Reading a helical binder against a PIN domain surface

The most distinctive feature of this site is a phenylalanine on a target helix, an aromatic ring that two neighboring binder side chains cover at once. The target is a PIN domain-containing protein from Halobacteriales, and the binder is a 72-residue minibinder whose contacts come from two helices.

Target sequence: MKRHTVNANALIYFSVGILPTAAHEQFRKAAEGKVTLEVPTIALVEAMFIMDRRDEIENIPVPVDAEQALSVFEQLPVTIVEDTPADARELPSHLGVFPSQMHDAMVVSNHANRNTDAIITSDEKMTDDYPTVWA

Starting binder sequence: DIKKIIRKLIIEYFFFQRELNQQLRYLKKKKKDSEDDEEKEKLEKAIDVVKPKMKDSNPFLKILLFLIKILE

That phenylalanine is target Phe14. Binder Phe14 packs against it along with target Ser15 and Val72, while binder Phe15 reaches target Phe14, His24, Phe27, Arg28 and Ala31. Around this greasy center lies a polar rim. From helix 1, binder Arg7 hydrogen-bonds to the backbone of target Gln75 and Leu76, Arg18 to that of Leu19, and Asn21 to that of Gly17. From helix 2, binder Lys62 hydrogen-bonds to target Gln68 and the backbone of Pro63, Lys69 forms a salt bridge with target Glu67, and Leu65 packs on target Gln68, Ser71 and Val72.

Every structure and every effect here is computed, by comparing modelled interfaces, and none is measured. Each candidate is compared with the reference, the best design so far, and replaces it only if predicted to be better.

Q: Does the R7E/K62Y variant weaken or strengthen the association of the binder with the target?
A: It is predicted to weaken it, by a large margin. In the reference, binder Arg7 and Lys62 hold opposite ends of the site through hydrogen bonds, Arg7 to the backbone of target Gln75 and Leu76, Lys62 to Gln68 and the backbone of Pro63. The model does not place the variant reliably, so its new contacts cannot be read. Both substitutions remove a positive charge, which may be part of the problem. The reference stays the starting design.

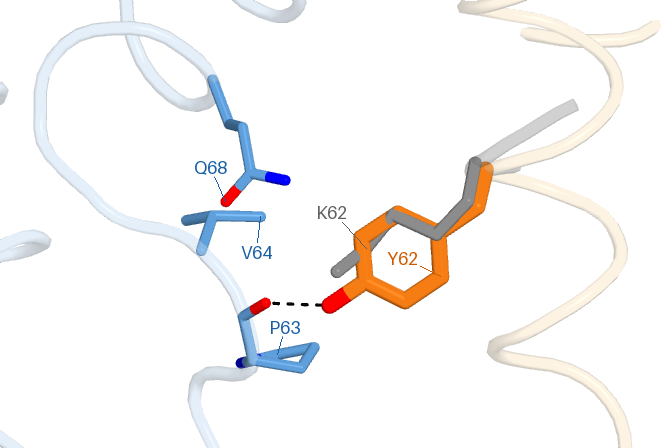
Close-up of K62Y, old side chain gray and new one orange, with target residues Pro63, Val64 and Gln68 in blue. Throughout, dashed lines are the polar contacts of just the one model drawn; only those that persist from model to model count as bonds in the text.

Q: Does I11L/N21F/K69R compromise recognition of the target?
A: Yes, predicted recognition is plainly compromised. Two of the substitutions keep their contacts: Leu11 still packs on target Pro77, and Arg69 still pairs with target Glu67. Phe21 gives up the hydrogen bond to the backbone of target Gly17 and packs on Gly17, Ile18 and Ile60 instead. Binder Arg7 also loses its backbone hydrogen bonds, keeping one to the target Gln75 side chain. The extra greasy surface probably does not repay the lost polar contacts, though the three substitutions are not separated. The reference is unchanged.

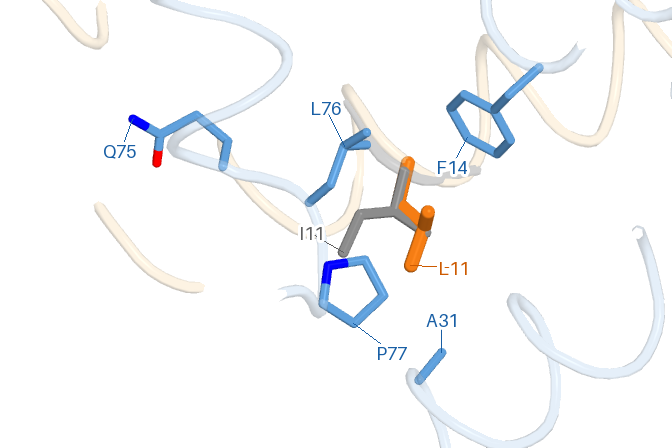
Close-up of I11L, with target residues Phe14, Ala31, Gln75, Leu76 and Pro77 drawn.

Q: Is R18S/N58W/I68L a gain-of-affinity substitution set?
A: No, it is predicted to reduce affinity greatly. Binder Arg18 packs on target Gly17 and His24 and hydrogen-bonds to the backbone of Leu19. Asn58 only grazes target Pro63, and Ile68 packs on Gln75. No trustworthy arrangement emerges for the variant, so the new contacts are unknown. Serine is far smaller than arginine and may leave the area near His24 uncovered, but the other two changes could matter as much. The starting design remains the reference.

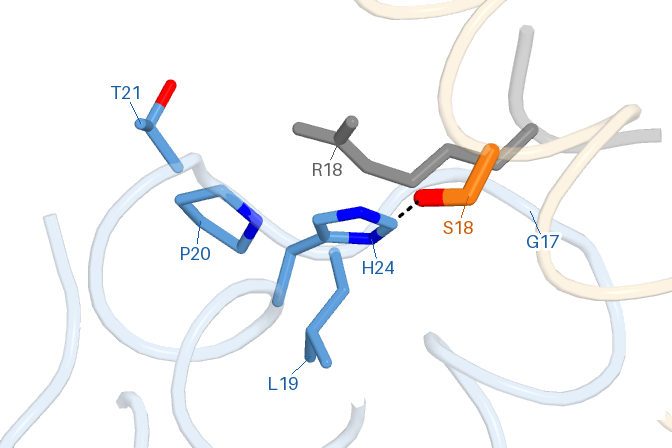
Close-up of R18S, with target residues Gly17, Leu19, Pro20, Thr21 and His24 drawn.

Q: Real talk, is F14M/K62L bad news for binding?
A: Yes, predicted binding suffers badly. Met14 still packs on target Phe14 and Ser15 but loses Val72. Leu62 loses both hydrogen bonds and only brushes target Pro63, Val64 and Gln68. Nearby, binder Phe15 drops target Phe27, while Asn58 and Leu61 pick up Pro63 and Val72. A likely reason is that leucine, being nonpolar, cannot replace lysine's polar contacts; the methionine's share is unknown. The reference does not move.

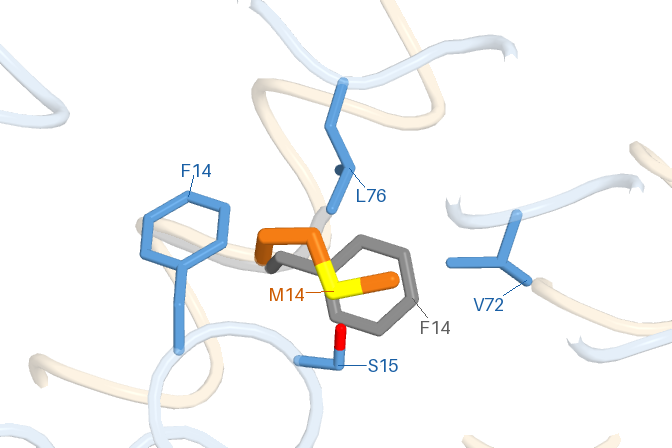
Close-up of F14M, with target residues Phe14, Ser15, Val72 and Leu76 drawn.

Q: Does the F14G/F15L/K62M variant weaken or strengthen the association of the binder with the target?
A: It is predicted to weaken it severely. The substitutions strike both aromatic residues over target Phe14 and the lysine that hydrogen-bonds to target Gln68 and the backbone of Pro63. The model settles on no dependable pose, so what replaces those contacts is not known. Glycine has no side chain to pack with, a plausible contributor to the loss, but the three changes come as a package. The reference is still the starting design.

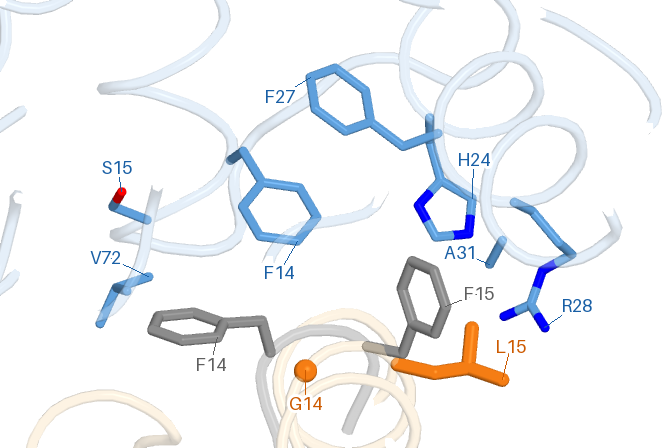
Close-up of F15L and F14G, the variant laid onto the earlier design's pose, with target residues Phe14, Ser15, His24, Phe27, Arg28, Ala31 and Val72 drawn.

Q: Does R18Q/R25L/K62R compromise recognition of the target?
A: Yes, predicted recognition is heavily compromised. Binder Arg18 loses its charge and some of its length; in the reference it touches target Gly17 and His24 and bonds to the backbone of Leu19. Arg25, which packs on target Ile18, becomes a nonpolar leucine. Lys62 keeps its charge as arginine. With no reliable pose, the contacts cannot say which change matters, though the loss of two positive charges may contribute. The reference stands.

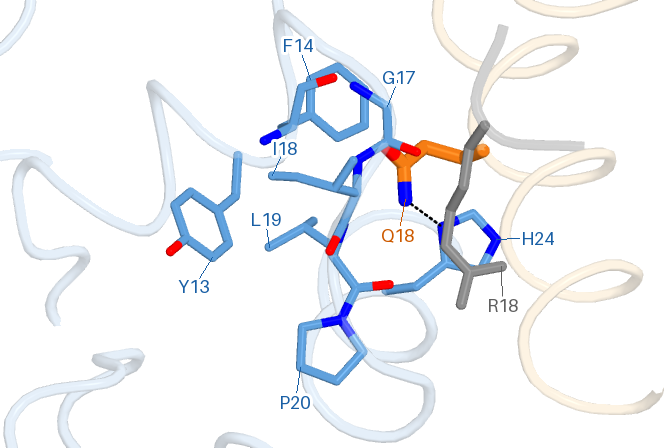
Close-up of R18Q, with target residues Tyr13, Phe14, Gly17, Ile18, Leu19, Pro20 and His24 drawn.

Q: Is R7K/R18W/K62R a gain-of-affinity substitution set?
A: No, predicted affinity is about unchanged. Trp18 packs on target Gly17, Leu19, Thr21 and His24 and keeps the hydrogen bond to the backbone of Leu19. Binder Glu19 gains a salt bridge with target Arg28. Against that, Lys7 keeps its packing on target Gln75 but loses both backbone hydrogen bonds, and Arg62 loses its contacts with Gln68. The broad aromatic surface of tryptophan may offset the polar losses. A tie does not displace the reference.

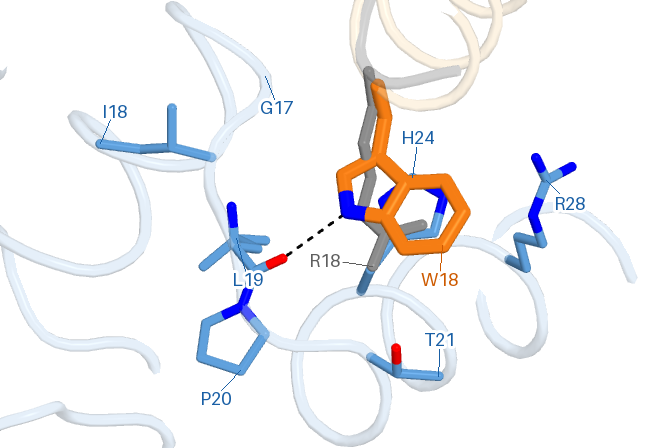
Close-up of R18W in this variant, with target residues Gly17, Ile18, Leu19, Pro20, Thr21, His24 and Arg28 drawn.

Q: Is R18W/M54R bad news for binding?
A: No, good news: predicted binding plainly rises. Trp18 again covers target Gly17, Leu19, Thr21 and His24 while hydrogen-bonding to the backbone of Leu19, and binder Glu19 again pairs with target Arg28. Asn21 adds a hydrogen bond to the backbone of target Val16. Arg54, on helix 2, merely grazes target Ile60. The larger aromatic contact at position 18 is the likelier source of the gain, but M54R is not tested apart. Both substitutions now enter the reference.

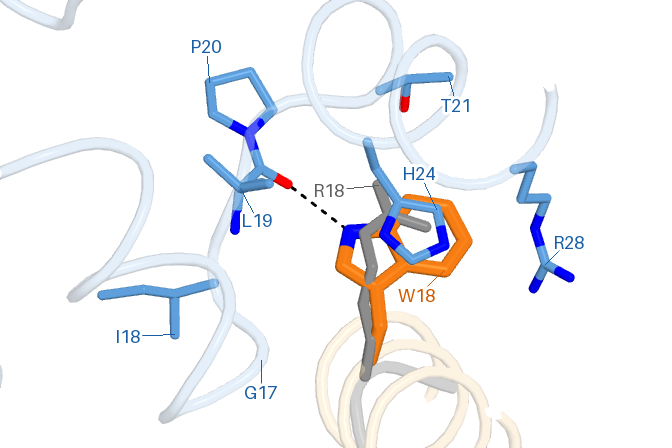
Close-up of R18W alongside M54R, with target residues Gly17, Ile18, Leu19, Pro20, Thr21, His24 and Arg28 drawn.

Q: Does the K8S/Q22K variant weaken or strengthen the association of the binder with the target?
A: It is predicted to weaken it, plainly. Neither position offers much to explain this: residue 8 has no lasting target contact before or after, and Gln22 only skims target Leu19 and Thr21 before Lys22 loses even that. The visible losses lie elsewhere. Binder Trp18 stops packing on target Leu19, and Lys62 loses its hydrogen bonds to Gln68 and the backbone of Pro63. The contacts do not show how the substitutions cause this. The reference keeps Lys8 and Gln22.

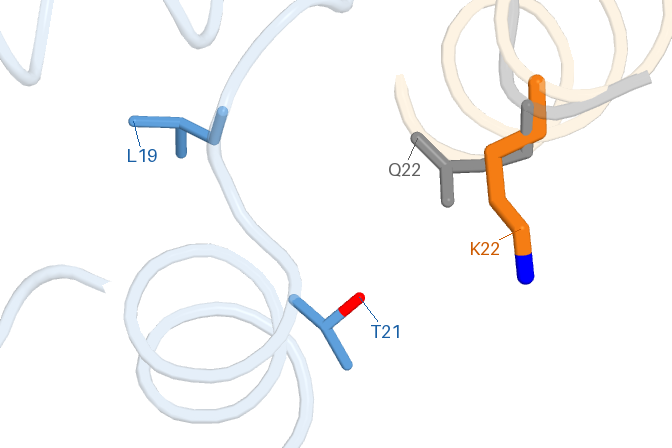
Close-up of Q22K, with target residues Leu19 and Thr21 drawn.

Q: Does Y26A/N58V/F66V compromise recognition of the target?
A: No, predicted recognition plainly improves. Only position 58 meets the target directly: Asn58 barely reaches target Pro63, whereas Val58 packs on it. Positions 26 and 66 have no steady contact in either design, so any effect of theirs is not visible at the interface. Trp18 loses its packing on target Leu19 but keeps its other contacts. A nonpolar valine suits a nonpolar proline, a reasonable but unisolated explanation. All three substitutions join R18W/M54R in the reference.

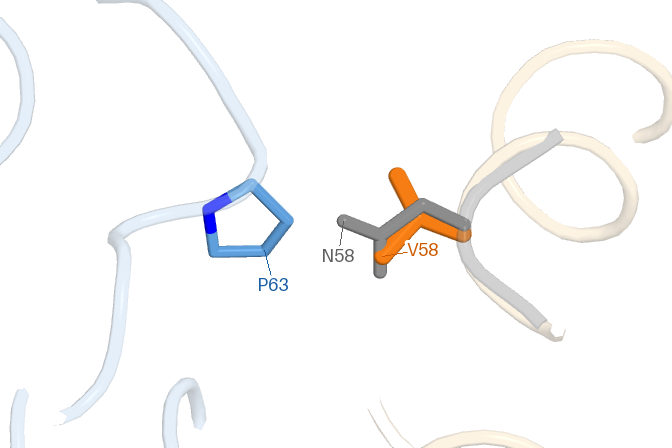
Close-up of N58V, with target residue Pro63 drawn.

Q: Is R7F/I11V/R54V a gain-of-affinity substitution set?
A: No, it is predicted to reduce affinity greatly. Phe7 packs on target Ser71 and Gln75 but forfeits the hydrogen bonds to the backbone of Gln75 and Leu76. The smaller Val11 leaves target Pro77 and only grazes Gln75 and Leu76. Val54 does pack on target Ile60, and binder Val58 and Leu61 gain proline contacts, yet Lys62 loses its hydrogen bonds. The added nonpolar contacts seem not to compensate for the lost polar ones. The reference holds.

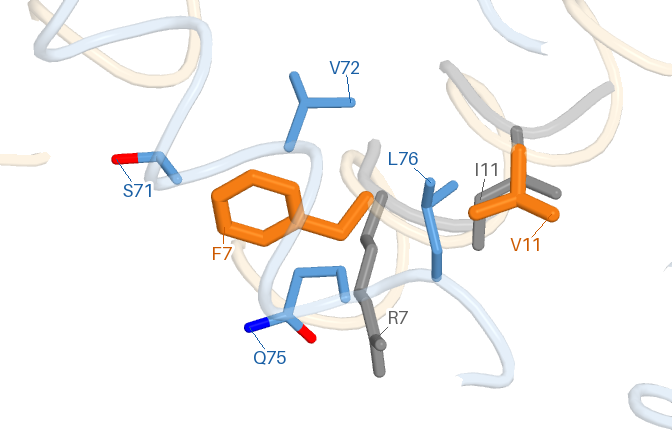
Close-up of R7F and I11V, the old binder laid onto the new pose, with target residues Ser71, Val72, Gln75 and Leu76 drawn.

Q: Is W18Y/E19P bad news for binding?
A: Yes, predicted binding suffers badly. Tyr18 keeps target Gly17, His24 and the hydrogen bond to the backbone of Leu19, losing only Thr21. Pro19 cannot pair with target Arg28, since it carries no charge. Binder Arg25 gains a salt bridge with target Glu58 and Gln22 a hydrogen bond to the backbone of Gly17, while Asn21 and Lys62 each lose a hydrogen bond. The missing charge pair may contribute, but the pair of substitutions is not separated. Trp18 and Glu19 stay in the reference.

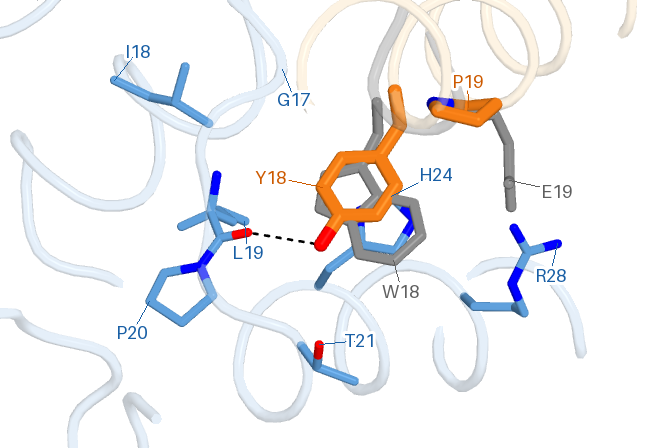
Close-up of W18Y and E19P, with target residues Gly17, Ile18, Leu19, Pro20, Thr21, His24 and Arg28 drawn.

Q: Does the W18A/E19I variant weaken or strengthen the association of the binder with the target?
A: It is predicted to weaken it, plainly. Ala18 still packs on target Gly17 but loses Thr21, His24 and the hydrogen bond to the backbone of Leu19. Ile19 has no steady contact, so the salt bridge with target Arg28 is gone. Alanine is probably too small to cover what tryptophan covers, though the lost charge at position 19 may matter too. The reference is unchanged.

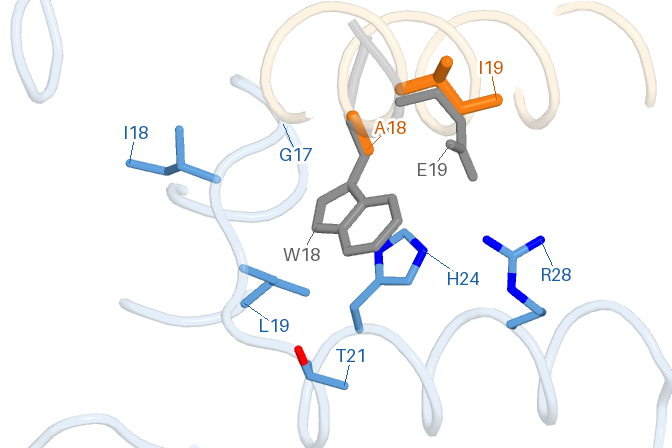
Close-up of W18A and E19I, with target residues Gly17, Ile18, Leu19, Thr21, His24 and Arg28 drawn.

Q: Does F15I/N21Y compromise recognition of the target?
A: Yes, predicted recognition is heavily compromised. Phe15 packs on five target residues, Phe14, His24, Phe27, Arg28 and Ala31; Ile15 only skims His24 and Arg28. Tyr21 packs on target Ile18 but gives up Asn21's hydrogen bonds to the backbone of Val16 and Gly17, one of which binder Arg54 takes over at Val16. Losing the aromatic ring at position 15 likely hurts, with an unknown share from position 21. The reference keeps Phe15 and Asn21.

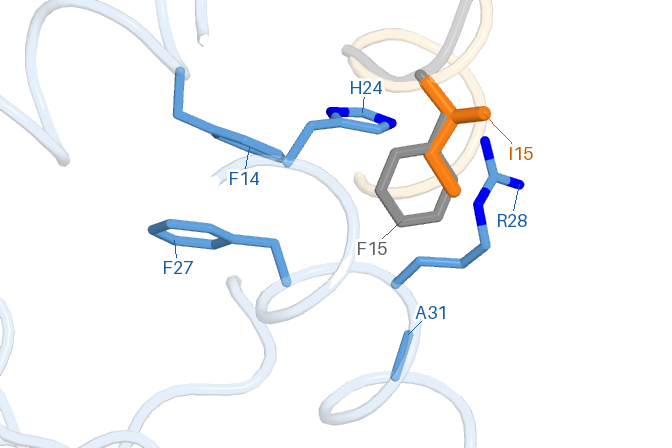
Close-up of F15I, with target residues Phe14, His24, Phe27, Arg28 and Ala31 drawn.

Q: Is F14L/F15Y a gain-of-affinity substitution pair?
A: No, it is predicted to reduce affinity, plainly. Leu14 retains target Phe14 and Ser15 but loses Val72 and Leu76. Tyr15 retains Phe14, His24 and Arg28 but loses Phe27 and Ala31. Binder Ile11 also lets go of target Pro77. Leucine's smaller, non-aromatic side chain and tyrosine's added polar group may both fit this nonpolar area less well. The reference is unmoved.

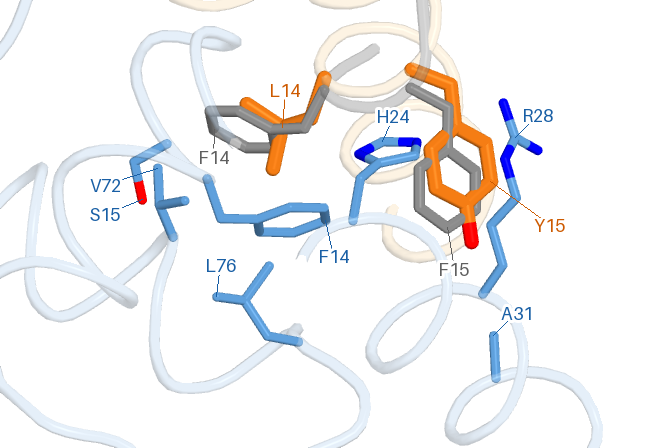
Close-up of F15Y and F14L, with target residues Phe14, Ser15, His24, Arg28, Ala31, Val72 and Leu76 drawn.

Q: Is F14N/F15V/I68N bad news for binding?
A: Yes, predicted binding suffers badly. The substitutions hit both binder phenylalanines and Ile68, which packs on target Gln75 from helix 2. The predicted placement is too uncertain to read any new contacts. Putting polar asparagine where phenylalanine meets target Phe14, Val72 and Leu76 is a likely mismatch, but the effects of the three changes cannot be divided. The reference remains in place.

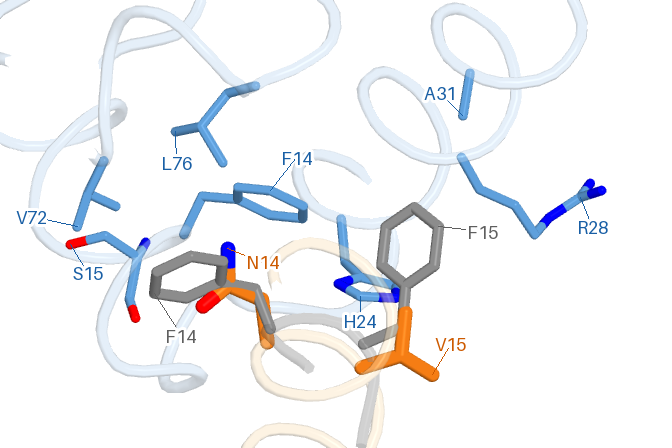
Close-up of F14N and F15V, with target residues Phe14, Ser15, His24, Arg28, Ala31, Val72 and Leu76 drawn.

Q: Does the R54K/L65Y variant weaken or strengthen the association of the binder with the target?
A: It is predicted to weaken it greatly. Tyr65 keeps target Gln68 and Ser71 but loses Val72. Lys54 loses a contact that was already marginal. Binder Ile68 gains Ser71 and Val72, and Ile11 gains Leu76, yet Arg7 loses all its contacts with Gln75 and Leu76. The bulkier, more polar tyrosine may disturb the packing here, though the contacts do not prove it. The reference keeps Arg54 and Leu65.

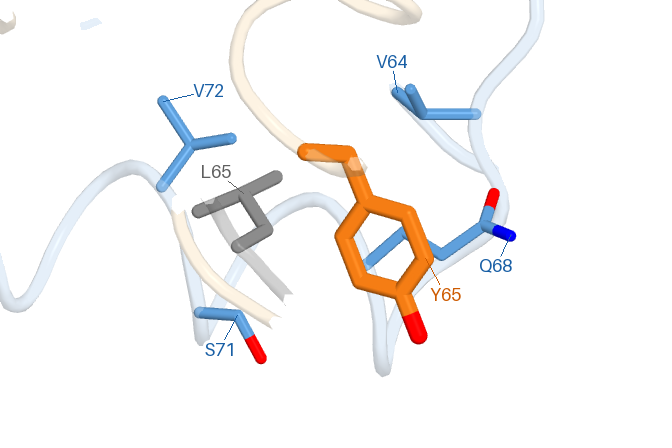
Close-up of L65Y, with target residues Val64, Gln68, Ser71 and Val72 drawn.

The overall best is therefore the starting design carrying R18W/M54R and Y26A/N58V/F66V, predicted to be plainly better than the start.

Final binder sequence: DIKKIIRKLIIEYFFFQWELNQQLRALKKKKKDSEDDEEKEKLEKAIDVVKPKRKDSVPFLKILLVLIKILE

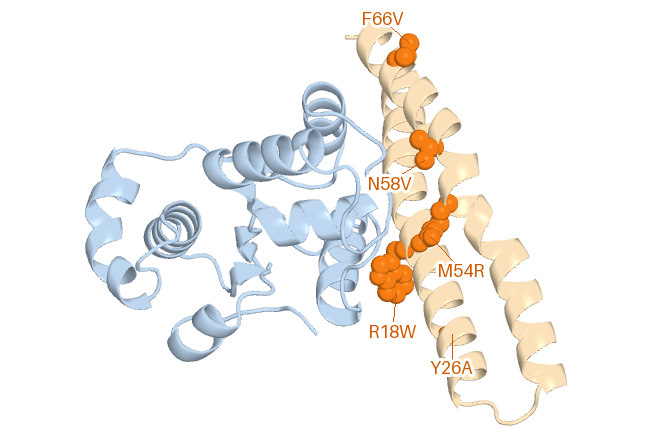
The whole final complex, target pale blue and binder pale orange, with the side chains that differ from the start as orange spheres.

What does this target want from a binder? The predictions favor phenylalanine at binder positions 14 and 15, over target Phe14 and its neighbors. Every replacement tried there, whether smaller, more polar or simply not aromatic, falls in a losing candidate, though never alone. At position 18 they favor tryptophan, which covers target Gly17, Thr21 and His24 and bonds to the backbone of Leu19. It appears in both a tie and a gain, while serine, glutamine, tyrosine and alanine appear only in losses.

Around that center, the predictions favor side chains that can make polar contacts. Arginine at position 7 serves the backbone of target Gln75 and Leu76; lysine there appears only in the tie, and glutamate and phenylalanine only in large losses. Lysine at position 62 suits target Gln68 and the backbone of Pro63. Arginine there gives one tie and one large loss, and uncharged replacements accompany large losses. Asparagine at 21 fits the backbone of target Val16 and Gly17 better than the aromatics tried. Glutamate at 19 pairs with target Arg28, and a positive charge at 69 pairs with Glu67.

On helix 2, a modest nonpolar residue at 58 suits target Pro63, and leucine at 65 and isoleucine at 68 look worth keeping. The main things to avoid are trading the rim's hydrogen bonds for extra greasy surface and shrinking the aromatic center. Because substitutions were always tested in company, each of these preferences is a well-supported guess rather than a settled rule.